# Minibinder design against a Natronorubrum DUF7344 domain-containing protein

Target sequence: MTNNESGGLDGENGNESGGREKLSIDDATYILSSKRRRLAIDALSRDAPLTLRELADQAAALEYDTSVSELTGKERKRVKVSHTQTHLGELEDAGIMGVGDRGPIERGPAFENAVDILQELRNRCEVTEP

Starting binder: MIRIKAGDLVAEIVDVNGSKRFTIKLEDADVSEDELADQAFDIVEEAKEAGLSEEDIKQLSRALLKFFKAYRKALRKGKPPKKQVLTVEVPQ

Here is the predicted structure of the unmutated complex.
């Protein structure tokens, strides 16, 4: 990203977009330790923005290796509850997703970094998920 | 006393002199955070099937959320708890 405006570059006029944010090692390891958080990132990488219902359904379909239409009610509800109560807040706090009031879930400033780290982990580690 | 167990997670609900006490216990856990969350979901569903009131279900769910907030705090420090107990008392 080029900073060609005259004047201060330290965030003076400080509403300029920076580049892509990077996760700390501690945030990356904590966030990516949950299969459900990894699969939510996958879902949002395939299509964004998503409603909460769409994100949860797509993540559940990935978790259970099935289509959304074939999810049982219990599977769908468990995954949706876990995202509502826990995972979306964690992903938003890390800057990976933007979660608006009643609005769609969007890719946050750290989203691309999270995808890159996750891909590298999958390239290096034993694959244990669909 | 009402006691509900799902996997490694146990909820106990006891009437105590004008209050209800909700105790959430985890012992010797060797499962992922996501599996424990599913166990918590099952506890709430079993409580509904057992006929607990809507208010008791609400308070049980709140106790489980507090429990998992503490659990995740320990996870972030790299010290996943094998045992954890949380107790909440709610005036009647």
């Amino acid at each position: 990203m080029t900073n060609n405006e005259s004047g201060g570059l330290d965030g003076e006029n400080g509403n300029e977009s920076g580049g892509r944010e990077k996760l700390s090692i501690d945030d990356a390891t904590y966030i990516l330790s949950s299969k459900r958080r990894r699969l939510a990132i996958d879902a949002l990488s395939r299509d964004a923005p998503l409603t909460l219902r769409e994100l949860a359904d797509q993540a559940a379909a990935l978790e259970y290796d099935t289509s959304v239409s074939e999810l049982t009610g219990k599977e769908r509800k468990r995954v949706k509850v876990s995202h509502t109560q826990t995972h979306l807040g964690e992903l938003e706090d890390a800057g990976i997703m933007g979660v608006g009031d009643r609005g769609p879930i969007e890719r946050g400033p750290a989203f691309e970094n999270a995808v890159d780290i996750l891909q590298e982990l999958r390239n290096r580690c034993e694959v244990t998920e669909p | 006393m009402i006691r509900i167990k799902a996997g490694d997670l146990v909820a106990e609900i006891v009437d105590v002199n004008g209050s209800k006490r909700f105790t959430i216990k985890l012992e010797d856990a060797d499962v992922s955070e996501d599996e424990l969350a599913d166990q918590a979901f099952d506890i709430v569903e079993e409580a509904k099937e057992a006929g607990l009131s809507e208010e008791d279900i609400k308070q049980l769910s709140r106790a489980l959320l507090k429990f998992f907030k503490a659990y995740r705090k320990a996870l972030r420090k790299g010290k996943p708890p094998k045992k954890q107990v949380l107790t909440v008392e709610v005036p009647q």

All structures and outcomes here are computed, not measured, with each effect judged by comparing predicted interfaces.

## 1. E33I and D38N

In the binder's first helix, Glu33 forms a salt bridge with target Arg37, while Asp38 forms one with target Arg36 and rests against Arg78.

Predicted affinity decreases, so the starting binder remains the working design. Ile33 finds no steady partner, and Asn38 keeps its neighbours but only hydrogen-bonds to Arg36. These arginines probably prefer negatively charged partners.

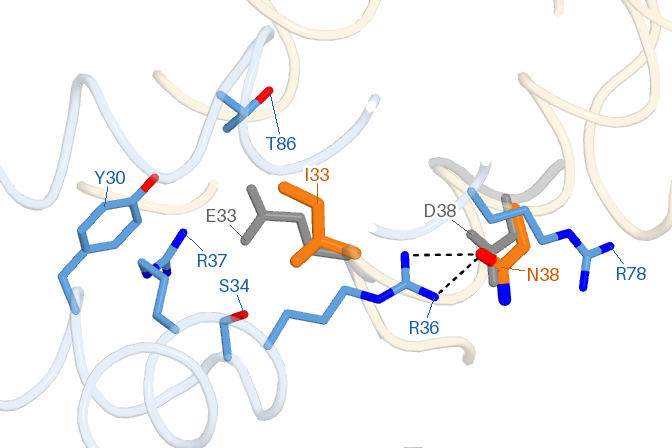
D38N and E33I near target Arg36, Arg37 and Arg78, with old side chains gray, new ones orange and target residues blue. Only one of the repeated predictions is pictured each time, with dashes for its possible hydrogen bonds; the text goes by what most predictions agree on, which may be fewer bonds.

## 2. A37H, E46A and R72Q

Binder Ala37 and Glu46 have no steady contacts. Arg72, in the second helix, hydrogen-bonds to target Thr86 and pairs with Glu90.

Predicted affinity increases greatly, and this candidate becomes the working design. His37 reaches target Val81 and Ser82 and hydrogen-bonds to Gln85, while Gln72 keeps the Thr86 bond. Binder Phe68 and Lys69 also engage. Histidine may fill space that alanine left empty, though its contribution is not isolated.

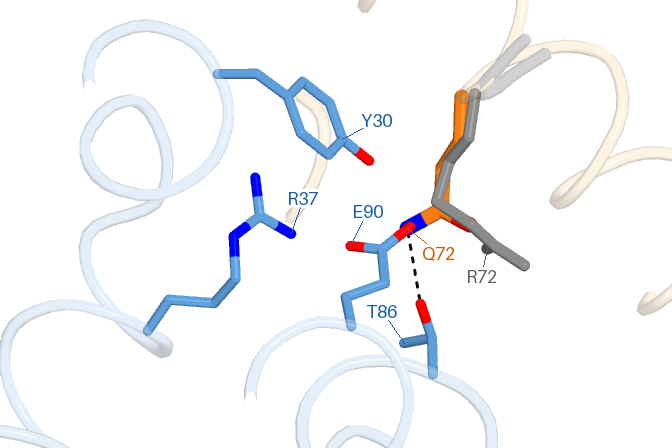
R72Q beside target Thr86 and Glu90.

## 3. F41L and P80R

Binder Phe41 lies against target Lys77, Arg78 and Val81. Pro80, in a loop, has no steady contact.

The pair is predicted to be helpful and is kept. Leu41 covers Arg78 and Val81, and the binder's new Arg80 stays unengaged. Leucine may fit this surface more easily, but the contacts do not explain the gain.

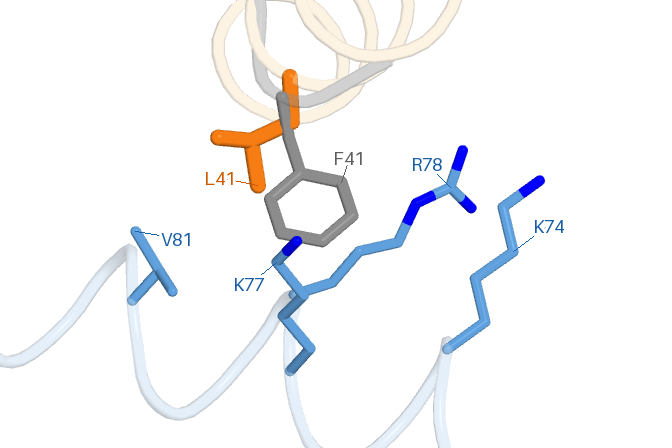
F41L among target Lys77, Arg78 and Val81.

## 4. G18M and L41F

The binder's loop residue Gly18 has no target partner, while Leu41 touches target Arg78 and Val81.

This candidate is predicted to bind worse and is dropped. Phe41 trades Val81 for Lys77, binder Asp42 regains a salt bridge to target Lys74, and Met18 contacts nothing steadily. A preference for leucine would fit, although replacing a flexible glycine could also matter.

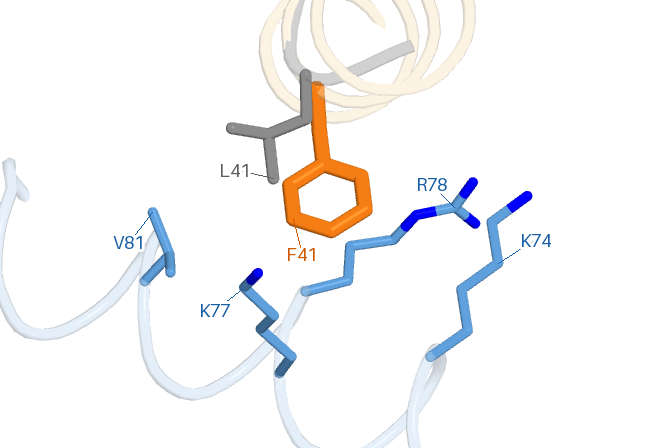
L41F beside target Lys77, Arg78 and Val81.

## 5. D34S, E45N and L65A

Binder Asp34 hydrogen-bonds to target Ser34, His87 and the backbone of Lys35 and Arg36. Binder Glu45 pairs with target Lys77, and Leu65 leans on Gln85.

By the model, the candidate is far less likely to bind, and it is discarded. No reliable pose emerges. Losing Asp34 is a plausible cause, since a carboxylate suits the exposed backbone NH groups where a helix begins.

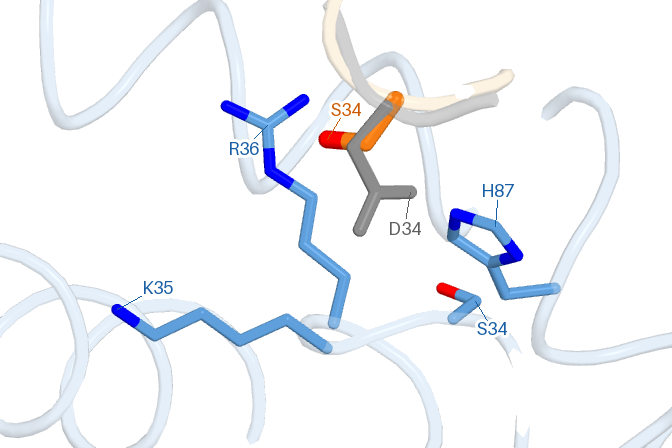
D34S overlaid on the earlier pose, near target Ser34, Lys35, Arg36 and His87.

## 6. F68E, Q72M and R76L

Along the binder's second helix, Phe68 and Gln72 touch target Thr86, while Arg76 lies on Tyr30 and pairs with Glu90.

These mutations are expected to reduce affinity sharply and are not kept. The model cannot place the binder confidently. Leucine cannot form the Glu90 salt bridge, and Glu68 puts charge in a formerly nonpolar position, so either could contribute.

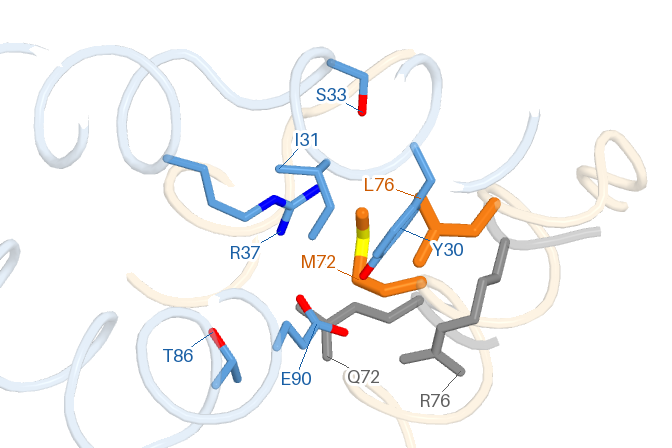
R76L and Q72M overlaid on the earlier pose, near target Tyr30, Thr86 and Glu90.

## 7. E33H and D34G

Binder Glu33 pairs with target Arg37 but sits near the like-charged Glu90. Asp34 holds the hydrogen-bond network around target Ser34.

Predicted affinity decreases steeply, leaving the working design unchanged. The binding geometry is uncertain. Glycine has no side chain to supply the network and may loosen the helix, probably outweighing any relief of repulsion.

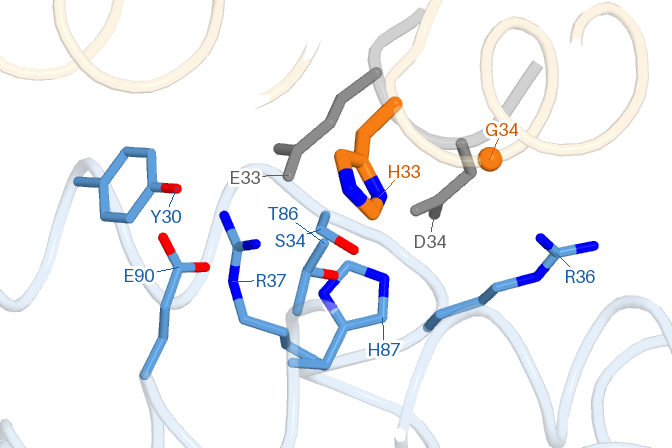
D34G and E33H overlaid on the earlier pose, near target Ser34, Arg36, Arg37 and His87.

## 8. L65A and Q72E

Binder Leu65 rests on target Gln85, and Gln72 on Thr86.

The combination is predicted to be very harmful and is set aside. Ala65 loses contact, while Glu72 hydrogen-bonds to Thr86 but brings negative charge close to Glu90. Binder His37 also lets go of target Val81 and Gln85. Repulsion and lost packing are both likely costs.

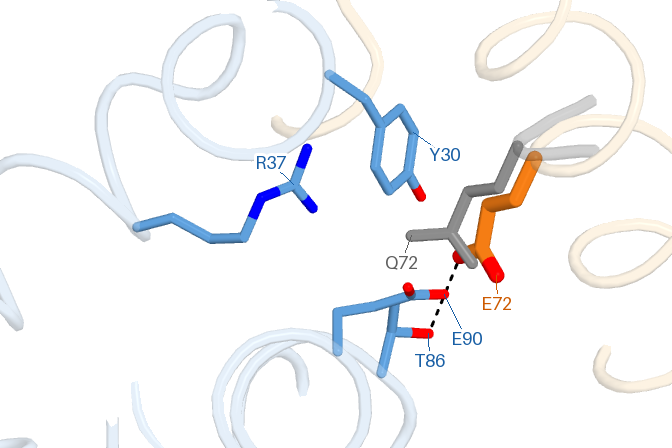
Q72E beside target Thr86 and Glu90.

## 9. E45A and R76V

Binder Glu45 and Arg76 form salt bridges with target Lys77 and Glu90, respectively. Arg76 also lies against Tyr30.

The candidate is predicted to bind much worse and is dropped. Val76 still touches Tyr30, but both salt bridges disappear, suggesting that nonpolar contact alone cannot replace them.

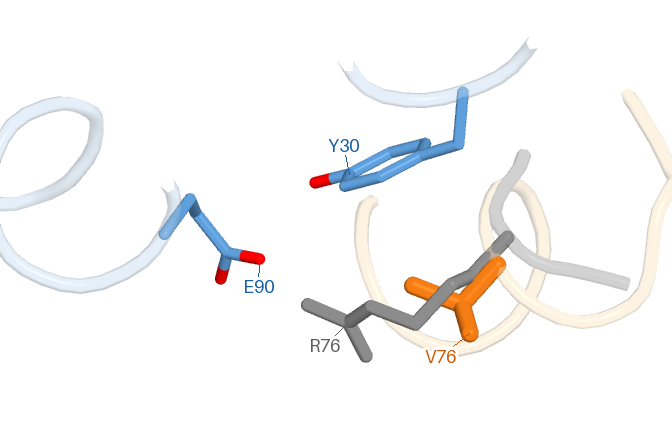
R76V beside target Tyr30 and Glu90.

## 10. E33H, D34E and Q72I

Binder Glu33 pairs with target Arg37, Asp34 bonds to the segment around Ser34, and Gln72 touches Thr86.

Predicted affinity decreases markedly, so the working design stays. No dependable pose is found. Glu34 preserves the charge, but its extra length may misplace the carboxylate. The other mutations could equally be responsible.

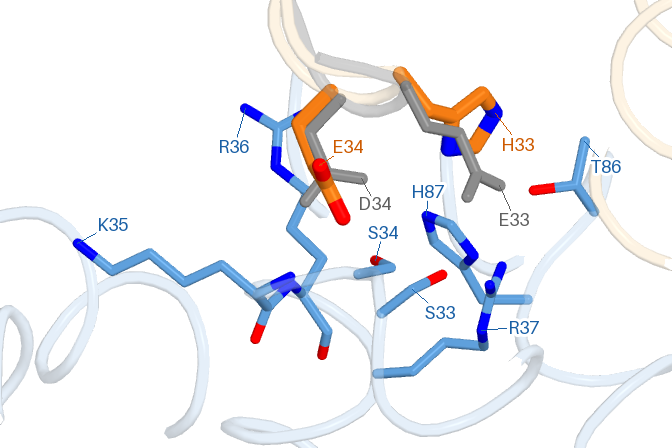
D34E and E33H overlaid on the earlier pose, near target Ser34, Arg36, Arg37 and His87.

## 11. H37P and K69F

Binder His37 contacts target Val81, Ser82 and Gln85, while Lys69 hydrogen-bonds to the Gln85 backbone.

Binding is far less likely, by the model, and neither mutation is kept. The binder's placement is unresolved. Proline probably distorts the first helix, and phenylalanine cannot donate lysine's hydrogen bond.

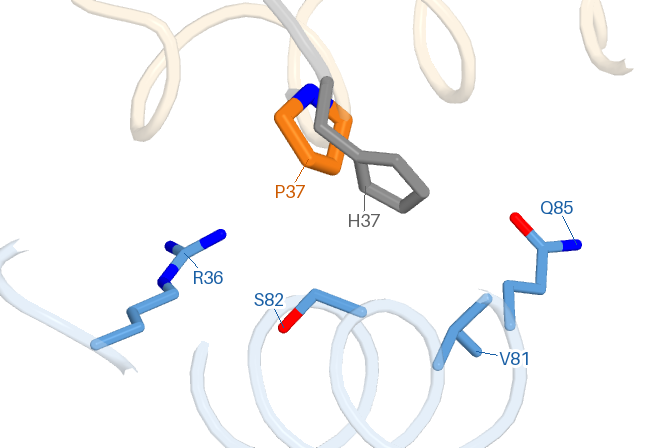
H37P overlaid on the earlier pose, near target Val81, Ser82 and Gln85.

## 12. L41F and Q72R

Binder Leu41 sits against target Arg78 and Val81, and Gln72 against Thr86.

Restoring the starting residues is expected to reduce affinity, so the candidate is dropped. Phe41 adds contact with Lys77, and Arg72 reaches Tyr30 and pairs with Glu90. However, binder His37 leaves target Val81 and Gln85, and the Glu45 bridge to Lys77 breaks. The bulkier residues may displace neighbouring interactions.

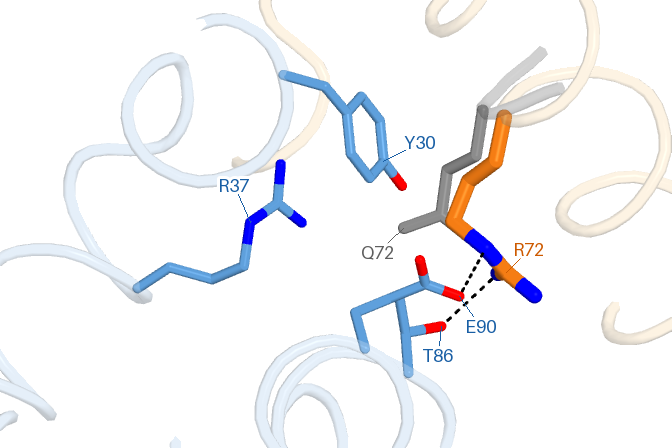
Q72R among target Tyr30, Thr86 and Glu90.

## 13. H37I and F68P

Binder His37 touches target Val81 and Ser82 and bonds to Gln85. Phe68 rests on Thr86.

The pair is predicted to be strongly harmful and is discarded. The model settles on no clear pose. Isoleucine lacks histidine's hydrogen-bonding groups, and proline probably disrupts the second helix.

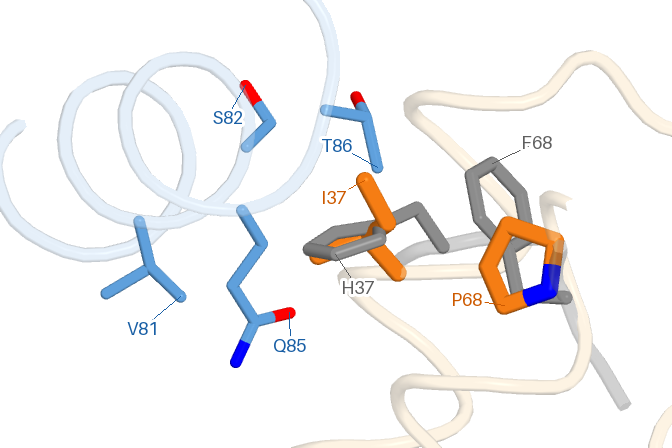
H37I and F68P overlaid on the earlier pose, near target Ser82, Gln85 and Thr86.

## 14. A50R and F68I

Ala50, in the binder's first helix, has no steady partner, while Phe68 lies against target Thr86.

These mutations are expected to enhance affinity and enter the working design. Arg50 remains unengaged, and Ile68 only grazes Gln85 and Thr86. Binder His37 shifts from target Val81 and Gln85 to hydrogen-bond with Thr86, and Leu41 moves from Val81 to Lys77. Removing the ring may let the helices settle differently.

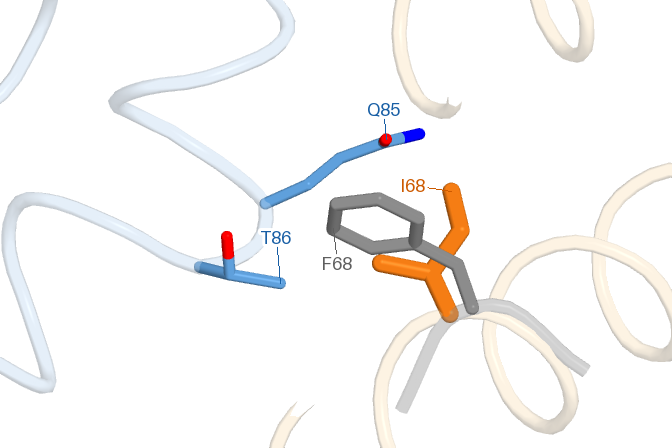
F68I beside target Gln85 and Thr86.

## 15. H37D and Q72R

Binder His37 and Gln72 both hydrogen-bond to target Thr86, and they also touch Ser82 and Tyr30, respectively.

Predicted affinity decreases, and the working design is retained. Asp37 bonds to target Ser82 and Gln85. Arg72 bonds to Thr86 and His87 but approaches the target's positive Arg37, while binder Arg76 swaps Glu90 for Asp27. In this pose, repulsion and rearrangement may outweigh the new bonds.

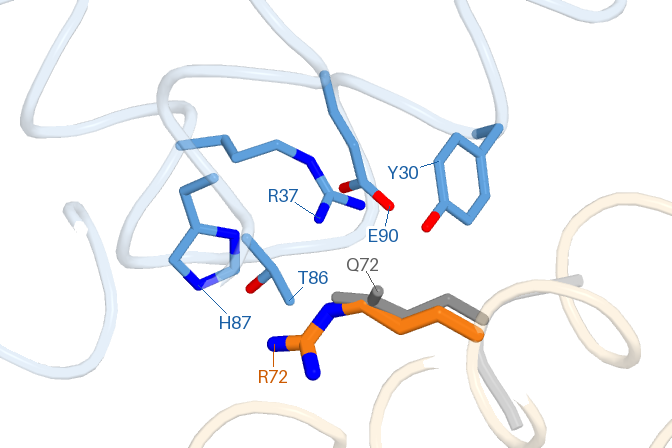
Q72R near target Arg37, Thr86 and His87.

## 16. D42N, K58Q and Q72R

Binder Asp42 forms a salt bridge with target Arg78, Lys58 has no steady contact, and Gln72 engages Tyr30 and Thr86.

This candidate is predicted to bind far worse and is not kept. Asn42 only hydrogen-bonds to Arg78, and Gln58 stays unengaged. Arg72 pairs with Glu90, but it and binder His37 lose their Thr86 bonds. Neutralizing Asp42 plausibly adds to that cost.

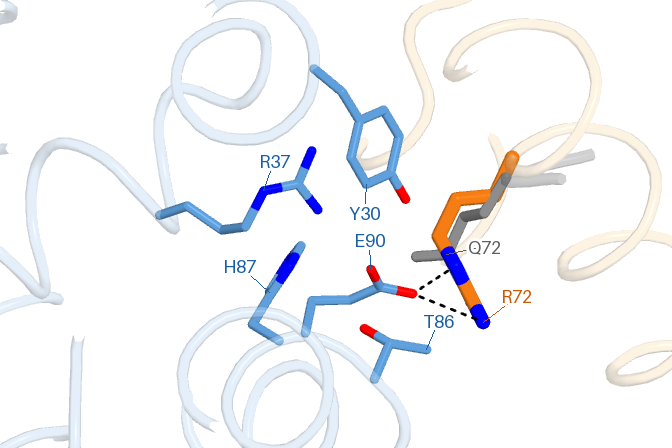
Q72R near target Tyr30, Thr86 and Glu90.

## The final design

Candidate 14 is the best overall, carrying A37H, F41L, E46A, A50R, F68I, R72Q and P80R. It has a confidently modelled interface and is predicted to bind far better than the start.

Final binder: MIRIKAGDLVAEIVDVNGSKRFTIKLEDADVSEDELHDQALDIVEAAKERGLSEEDIKQLSRALLKFIKAYQKALRKGKRPKKQVLTVEVPQ

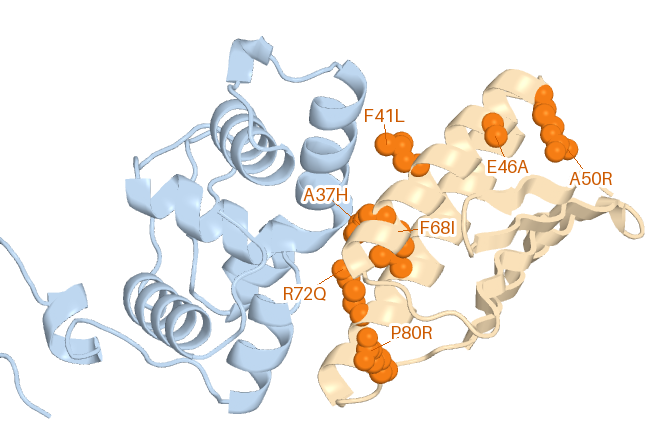
The final complex, with the target pale blue, the binder pale orange and side chains that differ from the start as orange spheres.

## What this target wants

The predictions favor an acidic first helix, with binder Glu33, Asp38, Asp42 and Glu45 facing target Arg37, Arg36, Arg78 and Lys77, respectively. Binder Asp34 supplies a short carboxylate for the backbone near target Ser34. Among these acids, the favored designs carry hydrogen-bonding His37 and aliphatic Leu41.

On the second helix, they keep Leu65 against target Gln85, isoleucine at 68, neutral Gln72 at Thr86, Leu75 on Tyr30, and Arg76 spanning Tyr30 and Glu90.

The predictions disfavor removing the interface acids, putting proline in either helix, or placing either charge at binder position 72, even when arginine adds a salt bridge. Because every candidate combines mutations, these preferences remain inferences.